Researcher: Which surface of the target, a bacterial HEPN domain-containing protein, does this nanobody cover?

Modeller: It covers a loop and the adjoining helical stretch, where hydrophobic side chains lie beside acidic ones. All structures and outcomes here are predictions, with no binding measurements behind them.

Researcher: Both chains are numbered sequentially, without an antibody numbering scheme.

The target is MKTNLDLAHLLIRKAESDLAAVHRTITSEGPYDTGLFHCQQAVEKYLKALLAVHNINYPKIHDVTVLAELGEPFCPALSSLSFSLAEFNPFAVTIRYDDLDLDHEHSLPLLQEMLEKADQVRTIILNVLPEEIRPLTYK

The starting nanobody is DVQLQASGGGSVQAGGSLRLSCVASQNDIEDFVLGWYRQVPGSQRERVALIYDDVPTYAGSVEGRFTISRDNAKNSIYLQMNNLKPEDSAVYYCRAADDDDYWGQGTQVTVSS

A model of the two together, with the target as the first chain:
């Protein structure tokens, strides 16, 4: 399990699991800060999978804007998003226990907005990945 | 904390070349995403080149003319700039990024017609 393609496939499966967690969070009506964290985690993992497919040892960082800058040559659509990937960075830190105002003040609309944006990133990245590592549900 | 010291700027005629250098105060720059950015007064900083794991990427406006490189033993990042144009005139900043950002103080490049 040490090929670049195997690593990318693992990252894609983990990103899909993160998005599944967001959907469950919406259905269970919270906690929405956990859902936001999973949105960021999914985007981070899709970007890292893009780098891994191209034999780049991806940096061990959470800043998705830096990851996207590195990935742009392989996925030019990243520069055409109608929103900034920096919007995900605030959710990169584990905030499950240290921001009660975030739990109280965040609403379902914010989580739905960030999920929609994460799905856009998912779509443009999966479109440039080899078919063999795309999620089966993508077909 | 990482401190970055940029140098190598100057004045050159169009078509000329310059080599920028940036020295990091800390070892282990190999773990950072390293880059060069430039800024014209009144504008936002623009990405010029990035390098991670010896894989460079470039802005379209400089591709084929500029080369980013690094020397881990000297804790240094370089930007070789060839076939310079007046629109390349700017203050150039080196960057080292992980989850934190570190920036050099900048070095002025001026390209005259």
């Amino acid at each position: 399990m040490k090929t670049n393609l195997d690593l990318a496939h693992l990252l894609i499966r983990k990103a899909e699991s993160d998005l599944a967690a967001v959907h469950r969070t919406i259905t269970s009506e919270g906690p929405y800060d956990t859902g936001l964290f999973h949105c960021q985690q999914a985007v981070e993992k899709y970007l890292k999978a893009l780098l891994a497919v191209h034999n780049i040892n991806y940096p061990k960082i959470h800043d998705v804007t830096v990851l996207a800058e590195l990935g742009e040559p392989f996925c030019p659509a990243l520069s055409s998003l109608s929103f900034s990937l920096a919007e995900f960075n605030p959710f990169a830190v584990t905030i499950r226990y240290d921001d009660l105002d975030l739990d109280h003040e965040h609403s379902l609309p914010l989580l739905q907005e960030m999920l929609e944006k994460a799905d856009q990133v998912r779509t443009i990245i999966l479109n440039v990945l080899p078919e063999e590592i795309r999620p089966l549900t993508y077909k | 904390d990482v401190q970055l010291q940029a140098s190598g700027g100057g004045s050159v005629q169009a078509g000329g070349s310059l080599r920028l250098s940036c020295v990091a105060s800390q070892n282990d720059i190999e773990d950072f995403v390293l880059g060069w950015y430039r800024q014209v007064p009144g504008s936002q900083r623009e990405r010029v080149a990035l390098i991670y794991d010896d894989v460079p990427t470039y802005a379209g406006s400089v591709e084929g003319r500029f080369t980013i490189s690094r020397d881990n033993a000297k804790n240094s990042i370089y930007l070789q700039m060839n076939n310079l144009k007046p629109e390349d005139s700017a203050v150039y900043y080196c960057r080292a990024a992980d989850d934190d950002d570190y920036w050099g103080q900048g070095t002025q490049v001026t390209v005259s017609s």

What does the first variant, V55L+T57V+D99E, do?

Modeller: Predicted affinity falls. In the starting design, binder V55 grazes target I56, binder T57 rests on target P73, and D99 in CDR3 lies against target I61 while hydrogen-bonding to the backbone of H62 and D63. The variant has no reliable pose, and no single mutation can be blamed.

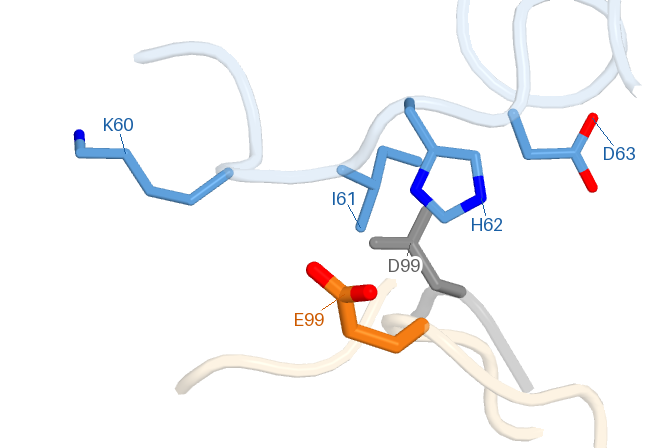
D99E beside target K60, I61, H62 and D63, with the old side chain gray, the new one orange and target residues blue. Only one of the repeated predictions is pictured each time, with dashes for its possible hydrogen bonds; the discussion ignores those that don't recur across predictions.

Researcher: What about L50H in CDR2?

Modeller: It is predicted to impair binding. Binder L50 sits against target E69 and L70, and with histidine the model finds no convincing placement. A polar ring probably suits that leucine neighbour poorly.

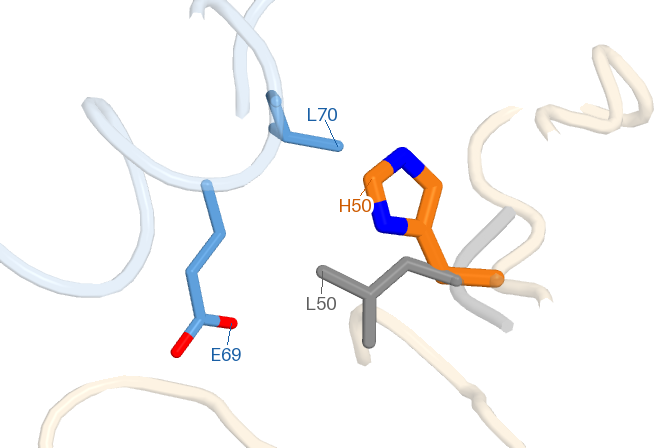
L50H with target E69 and L70.

Researcher: And T57V+D99E, without V55L?

Modeller: The modelled interaction again gets weaker and the pose is uncertain, so V55L is not needed for a loss. Valine removes a hydroxyl beside target P73, while glutamate's extra carbon may misplace the group that bonds to the target backbone. Either could be responsible.

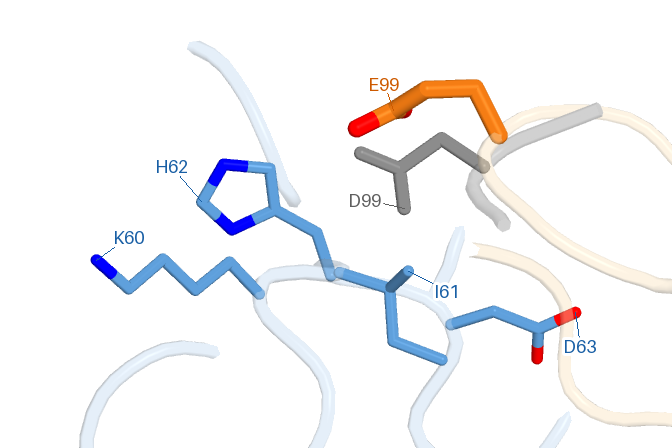
D99E near target K60 through D63.

Researcher: How does V33W+Y52S+D98N fare?

Modeller: It is far less likely to bind, by the model. Binder V33 in CDR1 nestles among target P59, V66 and L70, Y52 covers target N57, Y58 and P59, and D98 only brushes the target. Tryptophan may crowd one site while serine empties another, but there is no dependable pose to check.

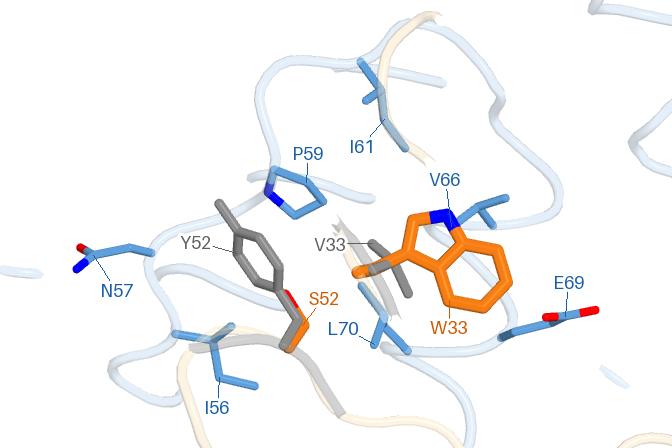
Y52S and V33W laid onto the earlier design's pose, near target I56, N57, P59, I61, V66, E69 and L70.

Researcher: What happens with T57N alone?

Modeller: Predicted affinity rises, making this the best design so far. The binder's asparagine rests on target P73 just as threonine does, so the contacts leave the gain unexplained.

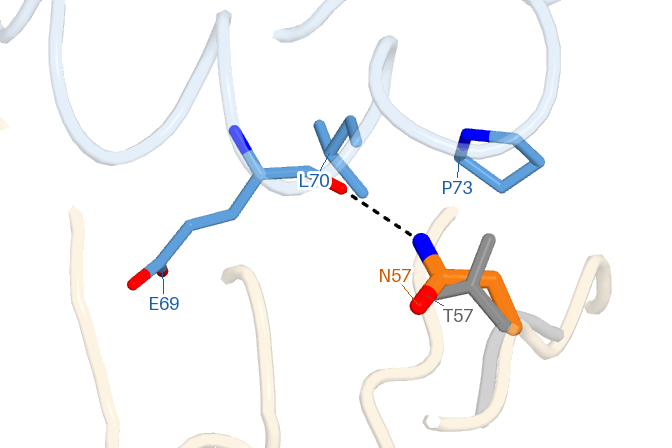
T57N with target E69, L70 and P73.

Researcher: With T57N kept, what does Y52F+D99E do?

Modeller: The pair is predicted to be severely damaging, and no clear pose emerges. Phenylalanine drops the hydroxyl from the ring covering target N57 through P59, and glutamate again lengthens the binder's link to the backbone of H62 and D63. D99E recurs in weaker variants, though always with other mutations.

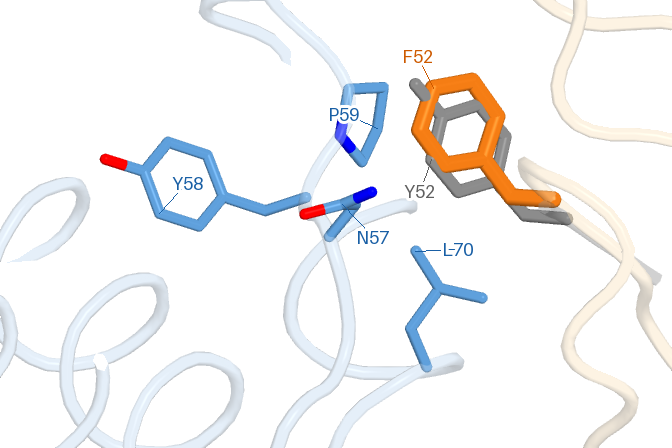
Y52F with target N57, Y58, P59 and L70.

Researcher: And Y52F+D99T+D101N?

Modeller: The modelled interaction gets much weaker, with no settled pose. Binder D101 lies near target D63, so neutralising it might ease repulsion. Any such benefit is outweighed, perhaps because threonine lacks the carboxylate that binder D99 offers the target backbone.

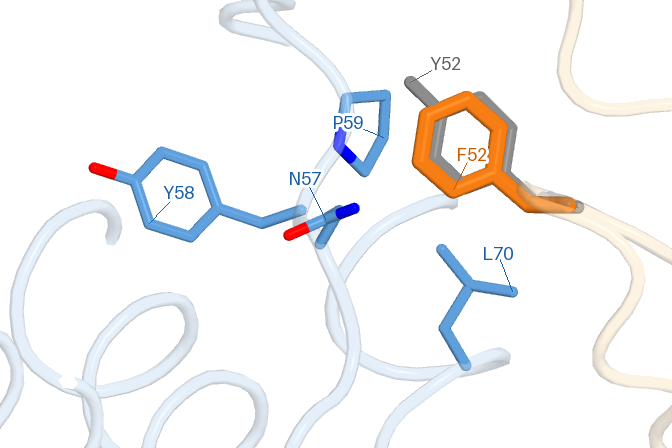
Y52F beside target N57, Y58, P59 and L70.

Researcher: What does Y52F do by itself?

Modeller: It is predicted to be tolerated, with about the same outcome as the best design so far, which keeps its tyrosine. Phenylalanine covers the same target N57, Y58 and P59, so the hydroxyl seems dispensable. This points to D99E, and to D99T with D101N, as the sources of the previous two losses, at least alongside F52.

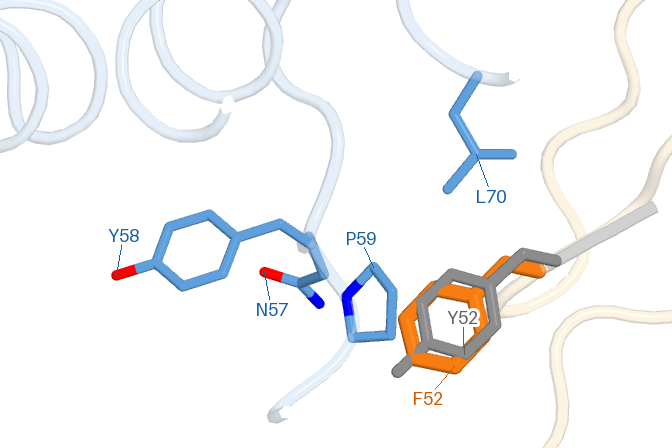
Y52F against target N57, Y58, P59 and L70.

Researcher: How about V33R?

Modeller: Predicted affinity falls sharply, and the model cannot place the nanobody with confidence. Valine fits among target P59, V66 and L70, all nonpolar. Arginine probably brings too much length and a charge that this patch cannot accommodate.

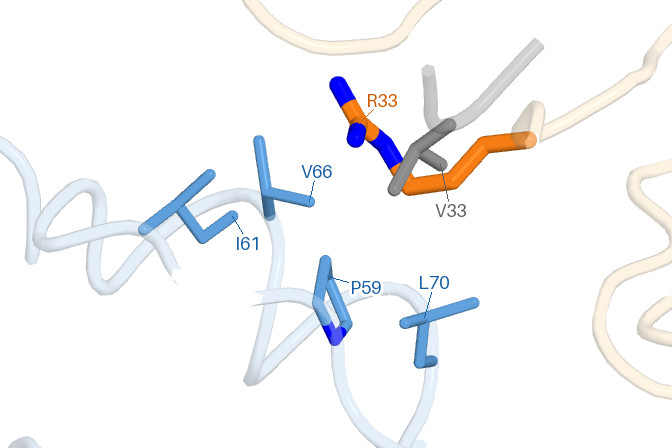
V33R with target P59, I61, V66 and L70.

Researcher: What comes of Y52H+V55H in CDR2?

Modeller: The pair is predicted to improve binding and becomes the best design so far. Binder H52 gives up tyrosine's contact with target Y58, but keeps P59, reaches L70 and hydrogen-bonds to the backbone of target N57. Binder D53 gains a bond to that backbone too. Binder H55 lies against target I56, where valine has no lasting contact. Histidine's ability both to pack and to hydrogen-bond plausibly suits this loop, though the two mutations' shares are unknown.

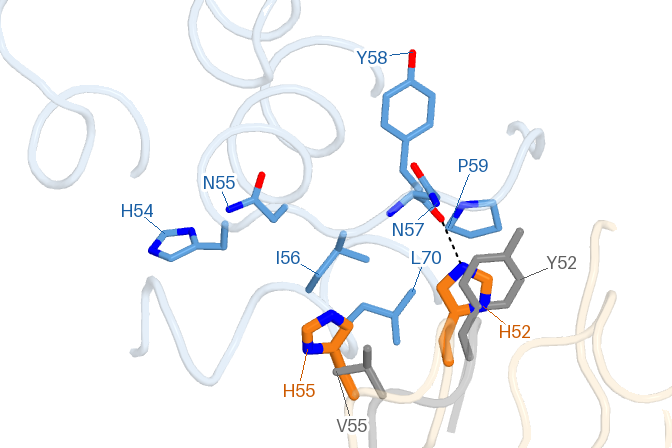
Y52H and V55H with target H54 through P59 and L70.

Researcher: Keeping both histidines, what about D54G+D98G?

Modeller: This variant is more likely to bind, by the model, and both glycines carry forward. Binder position 54 has no stable contact before or after, and position 98 still only skims target I61, D63 and V66. However, binder A97 now meets target V66. Less negative charge near an acidic surface, or a more flexible CDR3, could account for the gain.

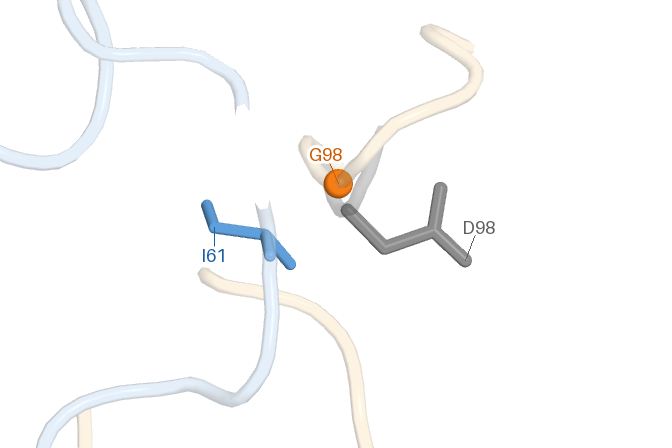
D98G near target I61.

Researcher: What is the effect of H55V+D99T?

Modeller: The modelled interaction gets weaker. Valine at binder position 55 loses touch with target I56. Threonine only grazes target I61, without aspartate's hydrogen bonds to the H62 and D63 backbone, and the salt bridge from binder R95 to target E69 disappears. Both CDR2 and CDR3 lose contacts, so either mutation may contribute.

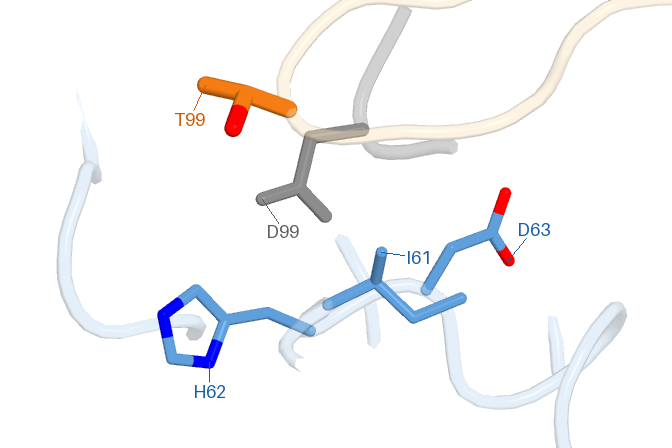
D99T with target I61, H62 and D63.

Researcher: And N57F+G98R+D99L in the binder?

Modeller: It is predicted to impair binding greatly, leaving no trustworthy pose. A large ring replaces asparagine at target P73, arginine adds bulk near target I61, and leucine's side chain cannot make the hydrogen bonds of binder D99. That last change fits the earlier pattern, but its role is not isolated.

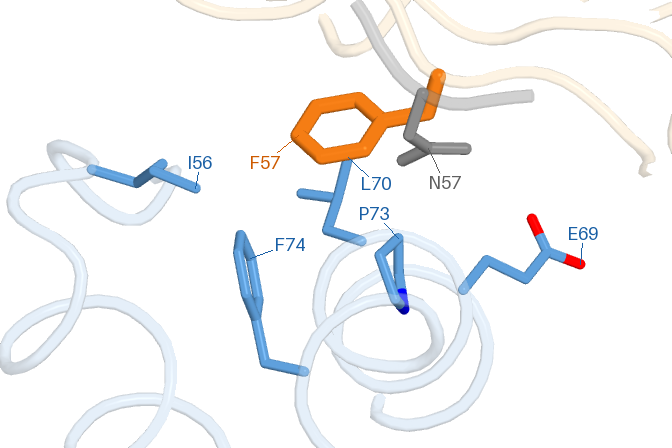
Binder N57F with target I56, E69, L70, P73 and F74.

Researcher: How does the binder respond to P56T+N57V+A97L?

Modeller: The combination is predicted to be advantageous and is now the best design so far. Binder V57 touches target L70 as well as P73, and L97 extends alanine's contact with target V66 to I61. Position 56 stays off the target, but neighbouring binder H55 now meets target L70 and F74 and hydrogen-bonds to the L70 backbone. Meanwhile, binder Y37 and L50 lose their contacts with target E69, including Y37's hydrogen bond.

Broader hydrophobic coverage seems to outweigh those losses, although no one mutation can take the credit. Valine at binder position 57 also appears in two early, weaker variants, which suggests that D99E or the surrounding sequence matters there.

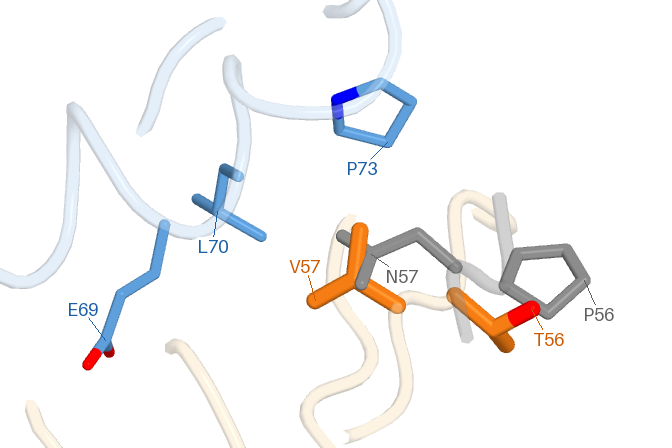
Binder N57V and P56T with target E69, L70 and P73.

Researcher: From that design, what does V33I+L50V do?

Modeller: Predicted affinity falls steeply, and the pose becomes uncertain. Both mutations stay hydrophobic, but isoleucine adds a carbon among target P59, V66 and L70, while valine shortens the binder's reach toward L70. Shape probably matters here as well as hydrophobicity, though either mutation could dominate.

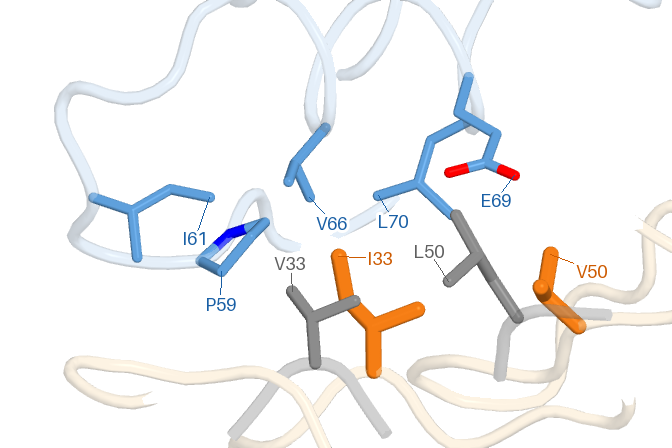
V33I and L50V with target P59, I61, V66, E69 and L70.

Researcher: Which design is best overall?

Modeller: It carries Y52H+D54G+V55H+P56T+T57V+A97L+D98G relative to the start. By the model, it is far more likely to bind, and its interface is confidently placed.

Its sequence is DVQLQASGGGSVQAGGSLRLSCVASQNDIEDFVLGWYRQVPGSQRERVALIHDGHTVYAGSVEGRFTISRDNAKNSIYLQMNNLKPEDSAVYYCRALGDDDYWGQGTQVTVSS

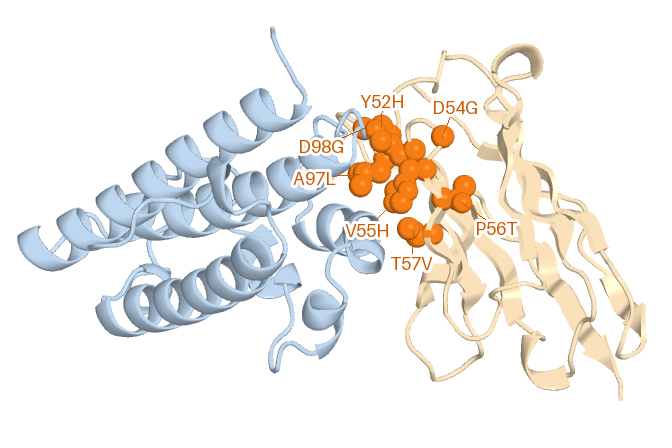
The final complex, with the target pale blue, the binder pale orange and side chains that differ from the start as orange spheres.

Researcher: So what does this target want from a binder?

Modeller: The predictions favor closely fitted nonpolar side chains over target P59, I61, V66, L70 and P73, supplied by binder V33, L50, V57 and L97. Around them, they favor groups that hydrogen-bond to the target backbone: binder H52 and D53 to N57, and H55 to L70, with its ring also covering target I56 and F74. Arginines meet the acidic residues, binder R47 pairing with target E72 and R95, in the final pose, with target D63. Glycines at binder positions 54 and 98 fare better, as a pair, than aspartates.

The predictions argue against arginine at binder position 33 and histidine at 50, and suggest caution even with small size changes there. They also favor keeping binder D99. It is not among the final pose's main contacts, but every variant replacing it, always alongside other mutations, is predicted to bind less well.